# Nanobody mutations against an Acinetobacter DUF4440 protein

Target, a DUF4440 domain-containing protein from Acinetobacter (possibly a single domain of it): MNKELIEQFEQSRFQALLDQDYELFKHLCDPDLTYVHSSGKVDNLNQYFEKLQNNYYEYLKIDYKINKVQIFDELVLVYAHFNAELLIQKQPATLNNLILAVLKRNGDELKLLASQPTPIK

Starting nanobody (VHH): QVQLVESGGGLVQPGGSLRLSCVASGFTLSFSTMNWFRQAPGKEREFVAGVYFFDDYTYYADSVKGRFTVSRDDAKNTVYLQMNSLKPEDTGVYYCKRSDPRGFSSLWGQGTQVTVSS

In silico complex, binder last:
Amino acid sequence: MNKELIEQFEQSRFQALLDQDYELFKHLCDPDLTYVHSSGKVDNLNQYFEKLQNNYYEYLKIDYKINKVQIFDELVLVYAHFNAELLIQKQPATLNNLILAVLKRNGDELKLLASQPTPIK
Amino acid sequence: QVQLVESGGGLVQPGGSLRLSCVASGFTLSFSTMNWFRQAPGKEREFVAGVYFFDDYTYYADSVKGRFTVSRDDAKNTVYLQMNSLKPEDTGVYYCKRSDPRGFSSLWGQGTQVTVSS
Repeated sequence: MNKELIEQFEQSRFQALLDQDYELFKHLCDPDLTYVHSSGKVDNLNQYFEKLQNNYYEYLKIDYKINKVQIFDELVLVYAHFNAELLIQKQPATLNNLILAVLKRNGDELKLLASQPTPIK
Repeated sequence: QVQLVESGGGLVQPGGSLRLSCVASGFTLSFSTMNWFRQAPGKEREFVAGVYFFDDYTYYADSVKGRFTVSRDDAKNTVYLQMNSLKPEDTGVYYCKRSDPRGFSSLWGQGTQVTVSS
């Protein structure tokens, strides 16, 4: 496991959102995903996937900068700055968050297990 | 130095088949997520099909599932799009795209025209 693979994985999951490749996005997630939104609402994988497919969230632009990575045998922790322009229920919105992403490892294979934002005011 | 070149487009009758090719040069295609997009006249470019770099997982737009197949030939550094049961709605310019995981702009080919008409 190296940092380049982690960067490629994170870019792939965000590019899937931008291109609306939601089947790929789902493939990149662990079945037990916990996705926390900056509103405090918590989605599991099926709930978030359904919202994406129904255009509840529509990502228009994403800037993602990895600040720190911690690599363990079964997990990778990614600390990043996330900036996005999107539509939420067809209304323009922006996000500016510090994010902890937890990736589950199977060798060099990665899946998103959890995402926890802290909004920057 | 780095480029993608599509070929294999043409005029075909409804129900026919075409195979598009996308040849990569200047980089190794098998380490990149590769997508096909298409653009009909007067419409926005839309996703068609793709293949993920890590495990070769393939994914498709709903409008082409069961009719189109994406594949990769590492020896030829080429991605293919096999298009079967073509419909007039499939008409457009088809583009090959490399997703750049390091934050560079996506790399696009020049496109190949597919026309489905009787």

The site is mostly helical. It mixes polar target residues such as Q8, S12, Q15 and H27 with leucines such as L5, L24 and L28, and with the acidic loop residues D21 and D108. The starting nanobody meets it largely through CDR2, while K97 in CDR3 forms a salt bridge with target D19.

All structures and outcomes here come from computer prediction, and none is measured in an assay. Numbering runs sequentially along each chain and follows no antibody scheme. Mutations are always in the nanobody, and each trial is built on and compared with the current lead, the best design up to that point.

## Trial 1: N35R/Y59I/R102I

N35 in CDR1 grazes target D19 and D21, Y59 in CDR2 rests against D21 and L24, and R102 in CDR3 brushes E4. Predicted affinity decreases sharply, and the mutations are dropped. No reliable binding pose emerges, so the new contacts are unknown. Losing the tyrosine ring or crowding the interface with arginine could be responsible, but the effects cannot be separated.

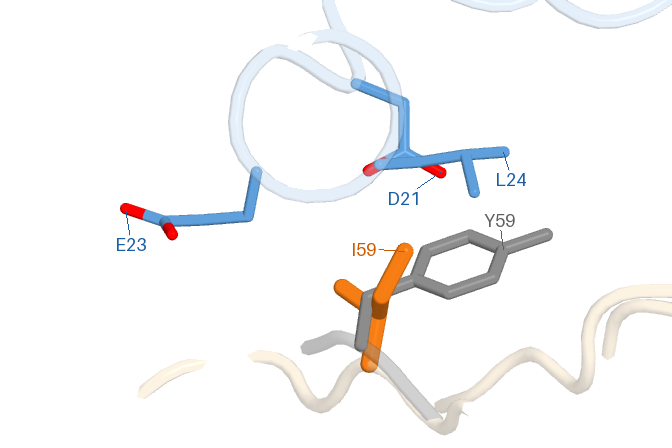
Y59I near target D21, E23 and L24, with the old side chain in gray, the new one in orange and target residues in blue. Here and below, any dashes link polar atoms that lie close in one sampled model; a bond that most other predictions lack is treated as absent in the text.

## Trial 2: D55E

D55 in CDR2 hydrogen-bonds to target H27 and lies near the like-charged E109. With glutamate, computed binding goes down steeply, and the starting design remains the lead. The complex cannot be placed with confidence. One extra methylene may carry the carboxylate out of register with H27 or closer to E109.

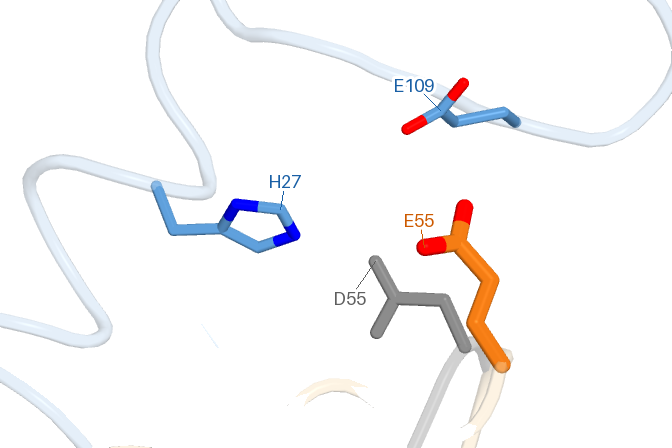
D55E with target H27 and E109.

## Trial 3: D56N

D56 in CDR2 has no stable contact with the target. Predicted affinity increases, and this variant becomes the current lead.

N56 makes no lasting contact either. Elsewhere, the backbone of nanobody S30 gains a hydrogen bond to target Q8 and F31 settles against L5 and Q8, while Y52 leaves S12 and F53 leaves Q8. Removing a negative charge may help near an acidic surface, though any effect is indirect.

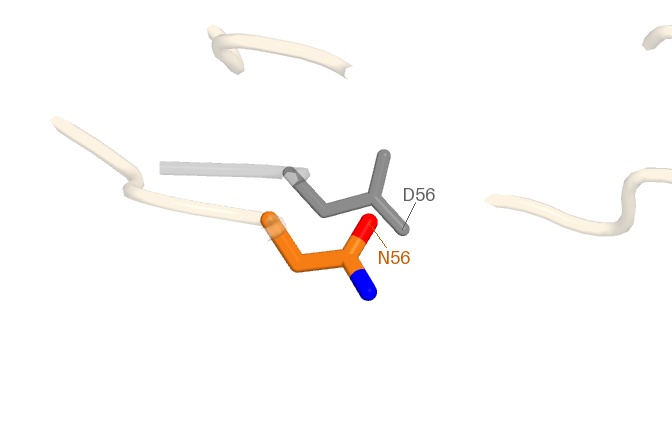
D56N, with no target residue close enough to draw.

## Trial 4: P101Y/R102N/F104T

In the current lead's CDR3, P101 touches target Q8, R102 has no steady partner, and F104 nestles among Q11, F14, L18 and I62. Computed binding is essentially unchanged, so the lead stays.

Y101 lies against target E4, E7 and Q8 and hydrogen-bonds to E7, while N102 and T104 make no stable contact. The tyrosine's gains may offset the lost phenylalanine contacts.

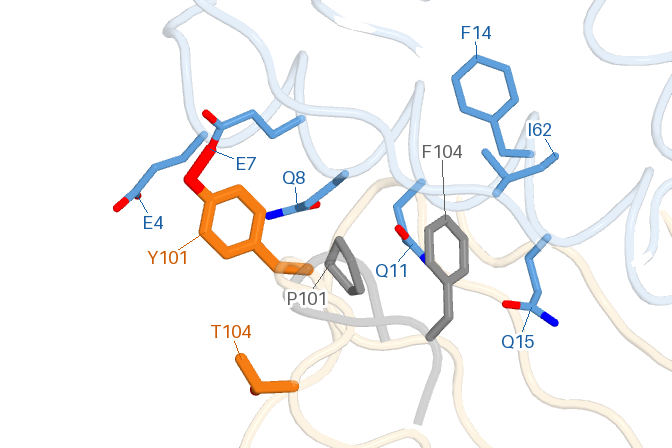
P101Y and F104T with target E4, E7, Q8, Q11, F14, Q15 and I62.

## Trial 5: S30T/N35H/F54K

S30 in CDR1 bonds through its backbone to target Q8, N35 skims D19 and D21, and F54 in CDR2 leans on D108 and E109. Predicted affinity holds about level, and the set is not kept.

The pose shifts. H35 and Y59 hydrogen-bond to target D21, but T30 loses Q8 and nanobody F31 gives up several contacts. K54 only brushes L5 and D108, so a positive charge placed by this acidic patch yields no salt bridge. Gains and losses appear to cancel.

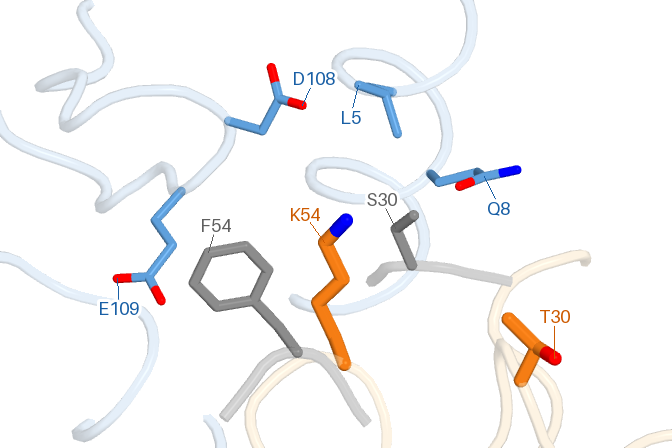
F54K and S30T with target L5, Q8, D108 and E109.

## Trial 6: T33I

T33 in CDR1 only just reaches target L24. Computed binding goes up substantially, and T33I joins D56N in the lead.

I33 sits against target Q15 and L24, and the pose moves. Nanobody Y52 now touches and hydrogen-bonds to S12 and F54 reaches L5, at the expense of some S30 and F31 contacts. Isoleucine keeps threonine's branching but is larger and nonpolar, so it probably fills the space beside the leucine better.

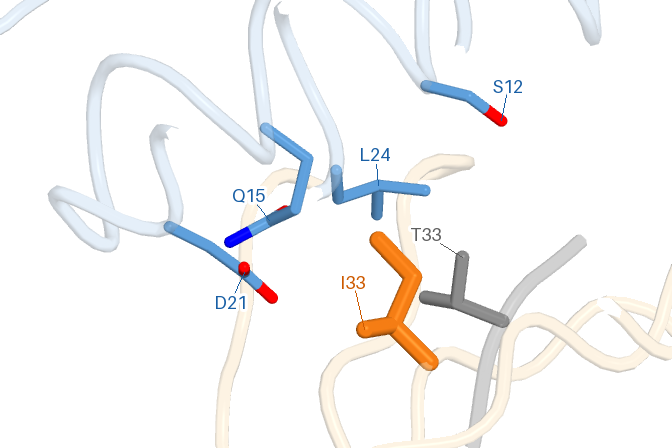
T33I with target S12, Q15, D21 and L24.

## Trial 7: F53W/G103D/S106T

In the current lead, F53 in CDR2 and G103 and S106 in CDR3 all lack steady target contacts. Predicted affinity increases, and all three mutations are carried forward.

W53 covers target L5 and Q8 and hydrogen-bonds to S12, which loses its bond to nanobody Y52. D103 has no stable partner, and T106 grazes Q15 and D19. Tryptophan's broad ring and NH donor suit this mixed surface, making it the likeliest contributor, although it is not tested alone.

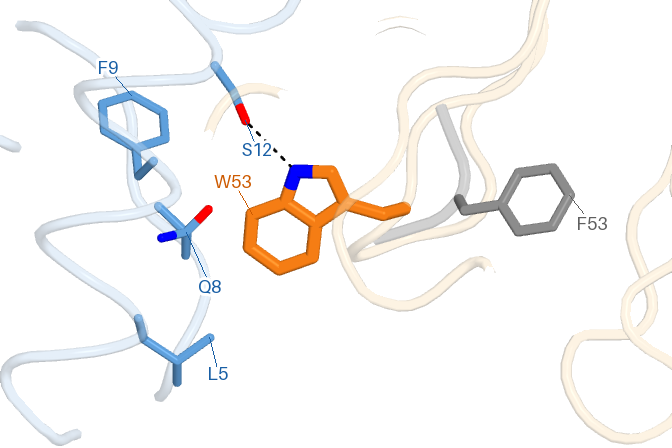
F53W with target L5, Q8, F9 and S12.

## Trial 8: F104A

F104 in CDR3 occupies a patch formed by target Q11, F14, Q15, L18 and I62. With alanine, computed binding goes down, and the lead keeps F104.

A104 merely brushes Q15. The salt bridge from nanobody K97 to D19 and the backbone hydrogen bond from P101 to Q11 also disappear. The ring probably both covers nonpolar surface and steadies CDR3, with nothing here to compensate as Y101 may in trial 4.

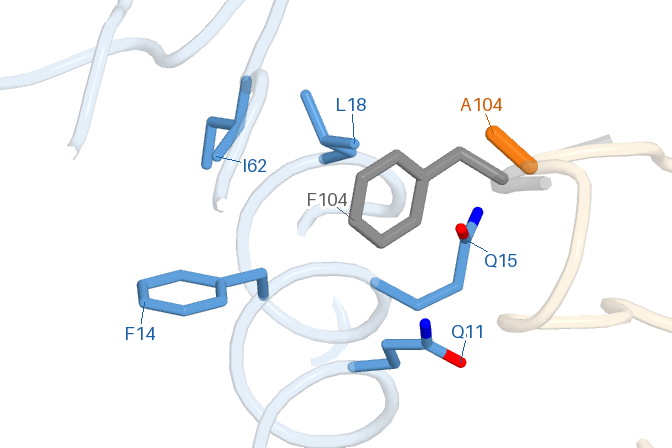
F104A with target Q11, F14, Q15, L18 and I62.

## Trial 9: F31W/Y59H/S99L

F31 in CDR1 contacts target E4 and Q8. Y59 in CDR2 lies along D21, E23 and L24 and hydrogen-bonds to D21, while S99 in CDR3 touches Q15 and hydrogen-bonds to D19. Predicted affinity decreases markedly, and the set is discarded.

W31 and H59 preserve their predecessors' contacts. L99 meets target Q11 and Q15 but cannot bond to D19, and nanobody P101 and F104 lose some packing. Suspicion falls on position 99, though this trial does not isolate it.

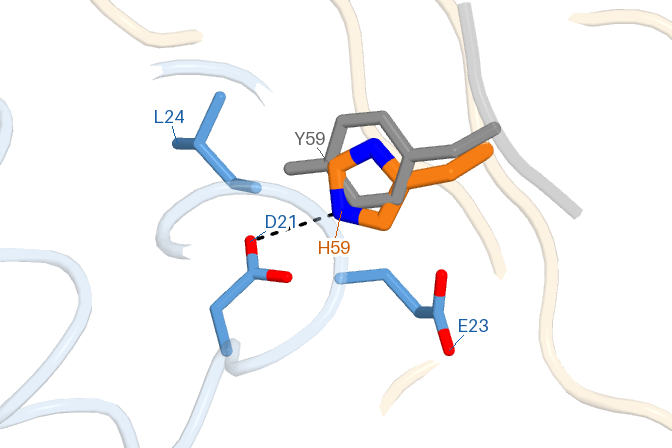
Y59H with target D21, E23 and L24.

## Trial 10: S99Y

Here S99, which touches target Q15 and bonds to D19, changes alone. Computed binding goes down by a wide margin, leaving the lead as it is.

Y99 contacts Q11 and Q15 but makes no bond to D19, despite its hydroxyl. Nanobody I33 loses Q15, and P101 loses its bond to Q11. The ring likely holds the hydroxyl too far out and displaces its neighbors.

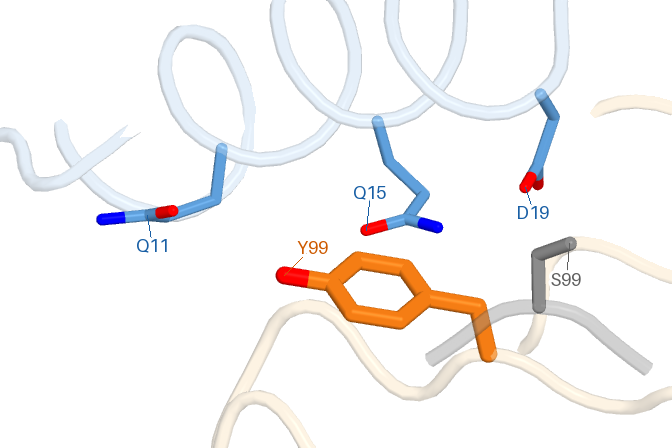
S99Y with target Q11, Q15 and D19.

## Trial 11: S105N

S105 in CDR3 makes only glancing contact with target Q15. Predicted affinity decreases, so serine stays. N105 has no steady partner, and the backbone bond from nanobody P101 to target Q11 is lost. Asparagine may alter the loop's shape, since there is little direct contact to lose.

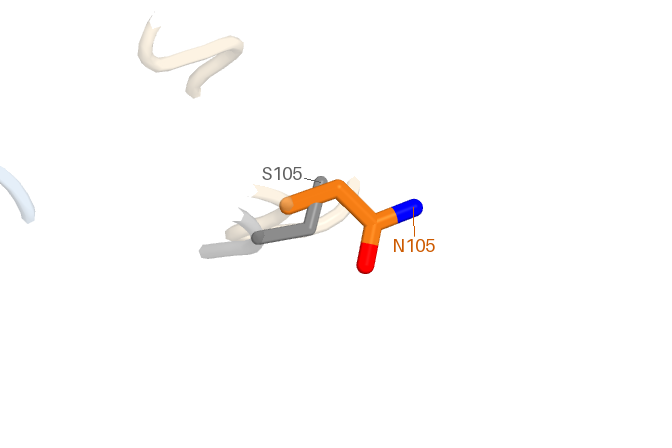
S105N, with no target residue near enough to show.

## Trial 12: P101Q

P101 in CDR3 fits against target Q11 and S12, and its backbone hydrogen-bonds to Q11. Computed binding goes down, and the mutation is not adopted.

Q101 only skims Q8, Q11 and S12. Nanobody S99 gains a bond to Q15, but F104 loses I62. Proline may help hold the loop against the helix, and flexible glutamine finds no firm substitute contacts of the kind tyrosine makes in trial 4.

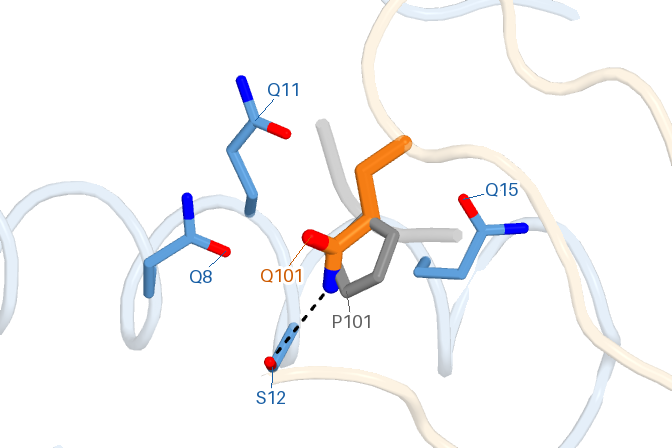
P101Q with target Q8, Q11, S12 and Q15.

## Trial 13: Y52F

Y52 in CDR2 rests on target S12, L24 and L28. Predicted affinity stays about the same, and the lead retains tyrosine. F52 keeps the same contacts, while nanobody F54 picks up target F9 and L110. The ring seems to do the work here, consistent with the hydroxyl no longer bonding to S12 in this lead.

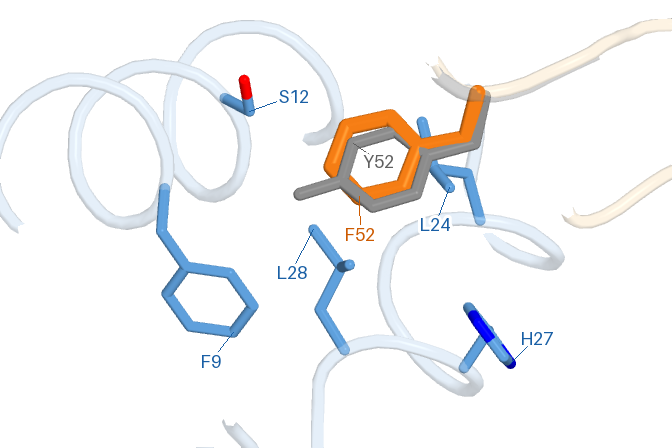
Y52F with target F9, S12, L24, H27 and L28.

## Trial 14: S99H

Histidine replaces the serine that contacts target Q15 and hydrogen-bonds to D19. Computed binding goes down heavily, and S99 remains.

H99 touches and bonds to Q15 but misses D19. As with tyrosine, nanobody I33 loses Q15 and P101 loses its Q11 bond. Leucine, tyrosine and histidine are all bulkier than serine and all forfeit D19, which suggests a tight space suited to a short hydrogen-bond donor.

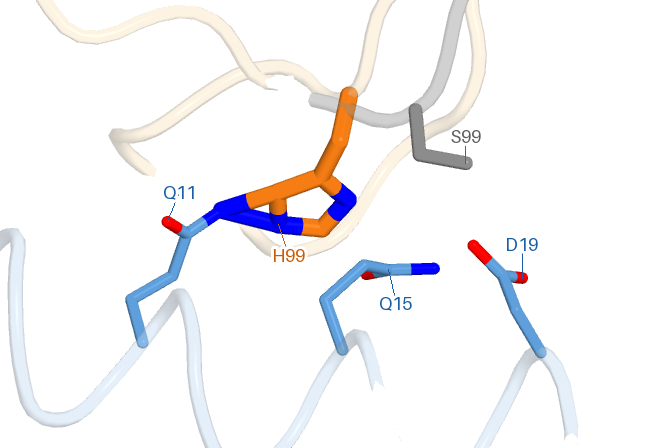
S99H with target Q11, Q15 and D19.

## Trial 15: F104V

Valine takes the place of the ring lying among target Q11, F14, Q15, L18 and I62. Predicted affinity decreases, and the lead is unchanged. V104 makes no lasting contact, and nanobody P101 again loses its bond to Q11. Although hydrophobic, valine is probably too short to reach the patch.

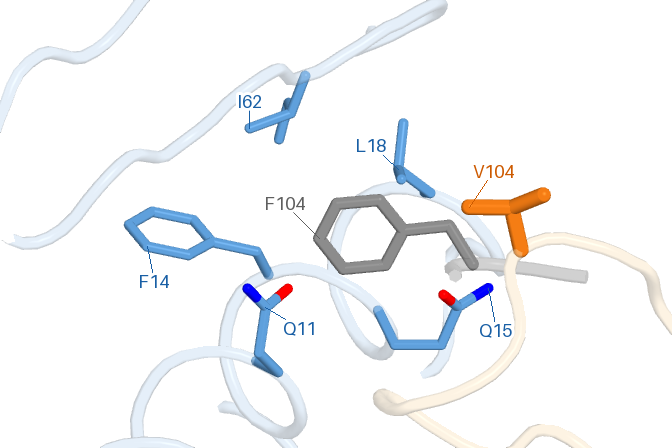
F104V with target Q11, F14, Q15, L18 and I62.

## Trial 16: S105T

S105, at the fringe of target Q15, becomes threonine. Computed binding shows no real change, so the mutation is left out. T105 keeps the same light touch on Q15. Unlike asparagine, this small hydroxyl-bearing residue appears to leave the loop's contacts intact.

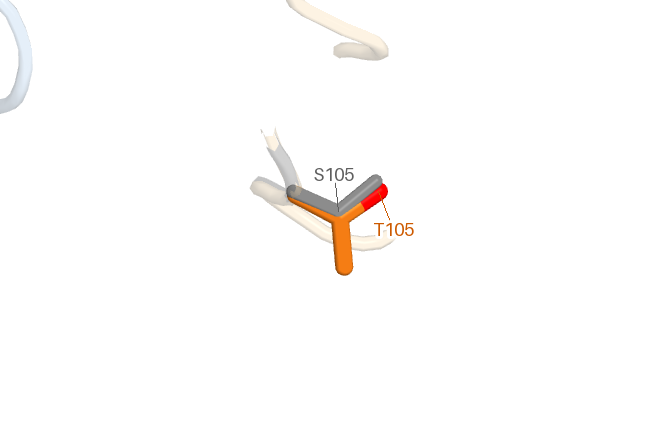
S105T, with no target residue close enough to appear.

## Trial 17: F104M

Methionine replaces F104 at the patch of target Q11, F14, Q15, L18 and I62. Predicted affinity decreases greatly, and phenylalanine stays.

M104 reaches Q11, F14 and L18 but misses Q15 and I62. Nanobody Y52 loses S12, and P101 loses its Q11 bond. A flexible chain may brace the loop less well than a flat ring, but the contacts do not explain why methionine fares worse than alanine or valine.

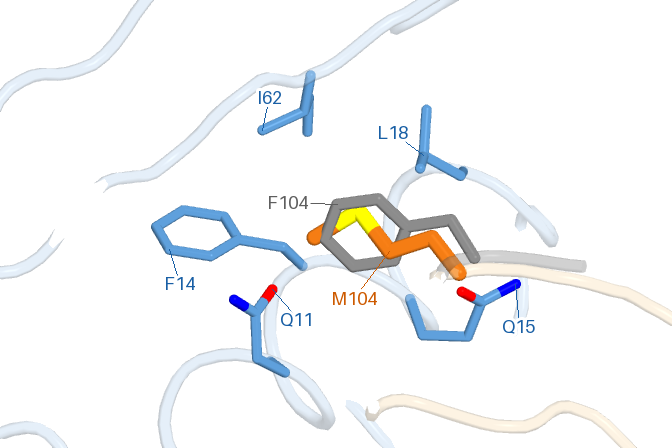
F104M with target Q11, F14, Q15, L18 and I62.

## The final design

The best design is the lead from trial 7, carrying T33I/F53W/D56N/G103D/S106T. Its predicted affinity is far above that of the start, and its interface is modelled with confidence.

Final nanobody: QVQLVESGGGLVQPGGSLRLSCVASGFTLSFSIMNWFRQAPGKEREFVAGVYWFDNYTYYADSVKGRFTVSRDDAKNTVYLQMNSLKPEDTGVYYCKRSDPRDFSTLWGQGTQVTVSS

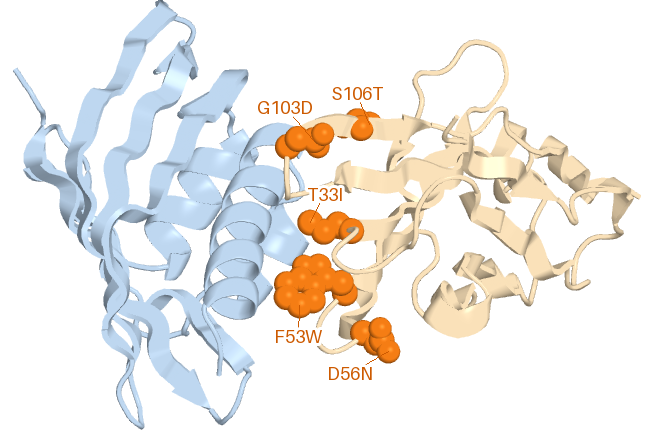
The whole final complex, with the target in pale blue, the nanobody in pale orange and side chains that differ from the start as orange spheres.

## What this target wants from a binder

The predictions favor nonpolar side chains shaped to the target's helices. Isoleucine at nanobody position 33, against target Q15 and L24, gives the largest gain from a single mutation. Position 52 accepts tyrosine or phenylalanine over L24 and L28, and phenylalanine at 104 best covers F14, L18 and I62. Tryptophan at 53 fits L5, Q8 and S12, though its benefit is seen only alongside other mutations.

Polar contacts appear to depend on exact reach. The modelled interface pairs nanobody S99 and K97 with target D19, D55 with H27, and Y59 with D21. Nanobody P101 supplies a backbone bond to Q11 that vanishes in many variants with lower computed binding. Away from direct contact, neutral asparagine is preferred to aspartate at 56, and serine or threonine suits 105.

The predictions argue against bulk at 99, glutamate at 55, glutamine at 101, asparagine at 105, and exchanging the ring at 104 for a small or flexible side chain on its own.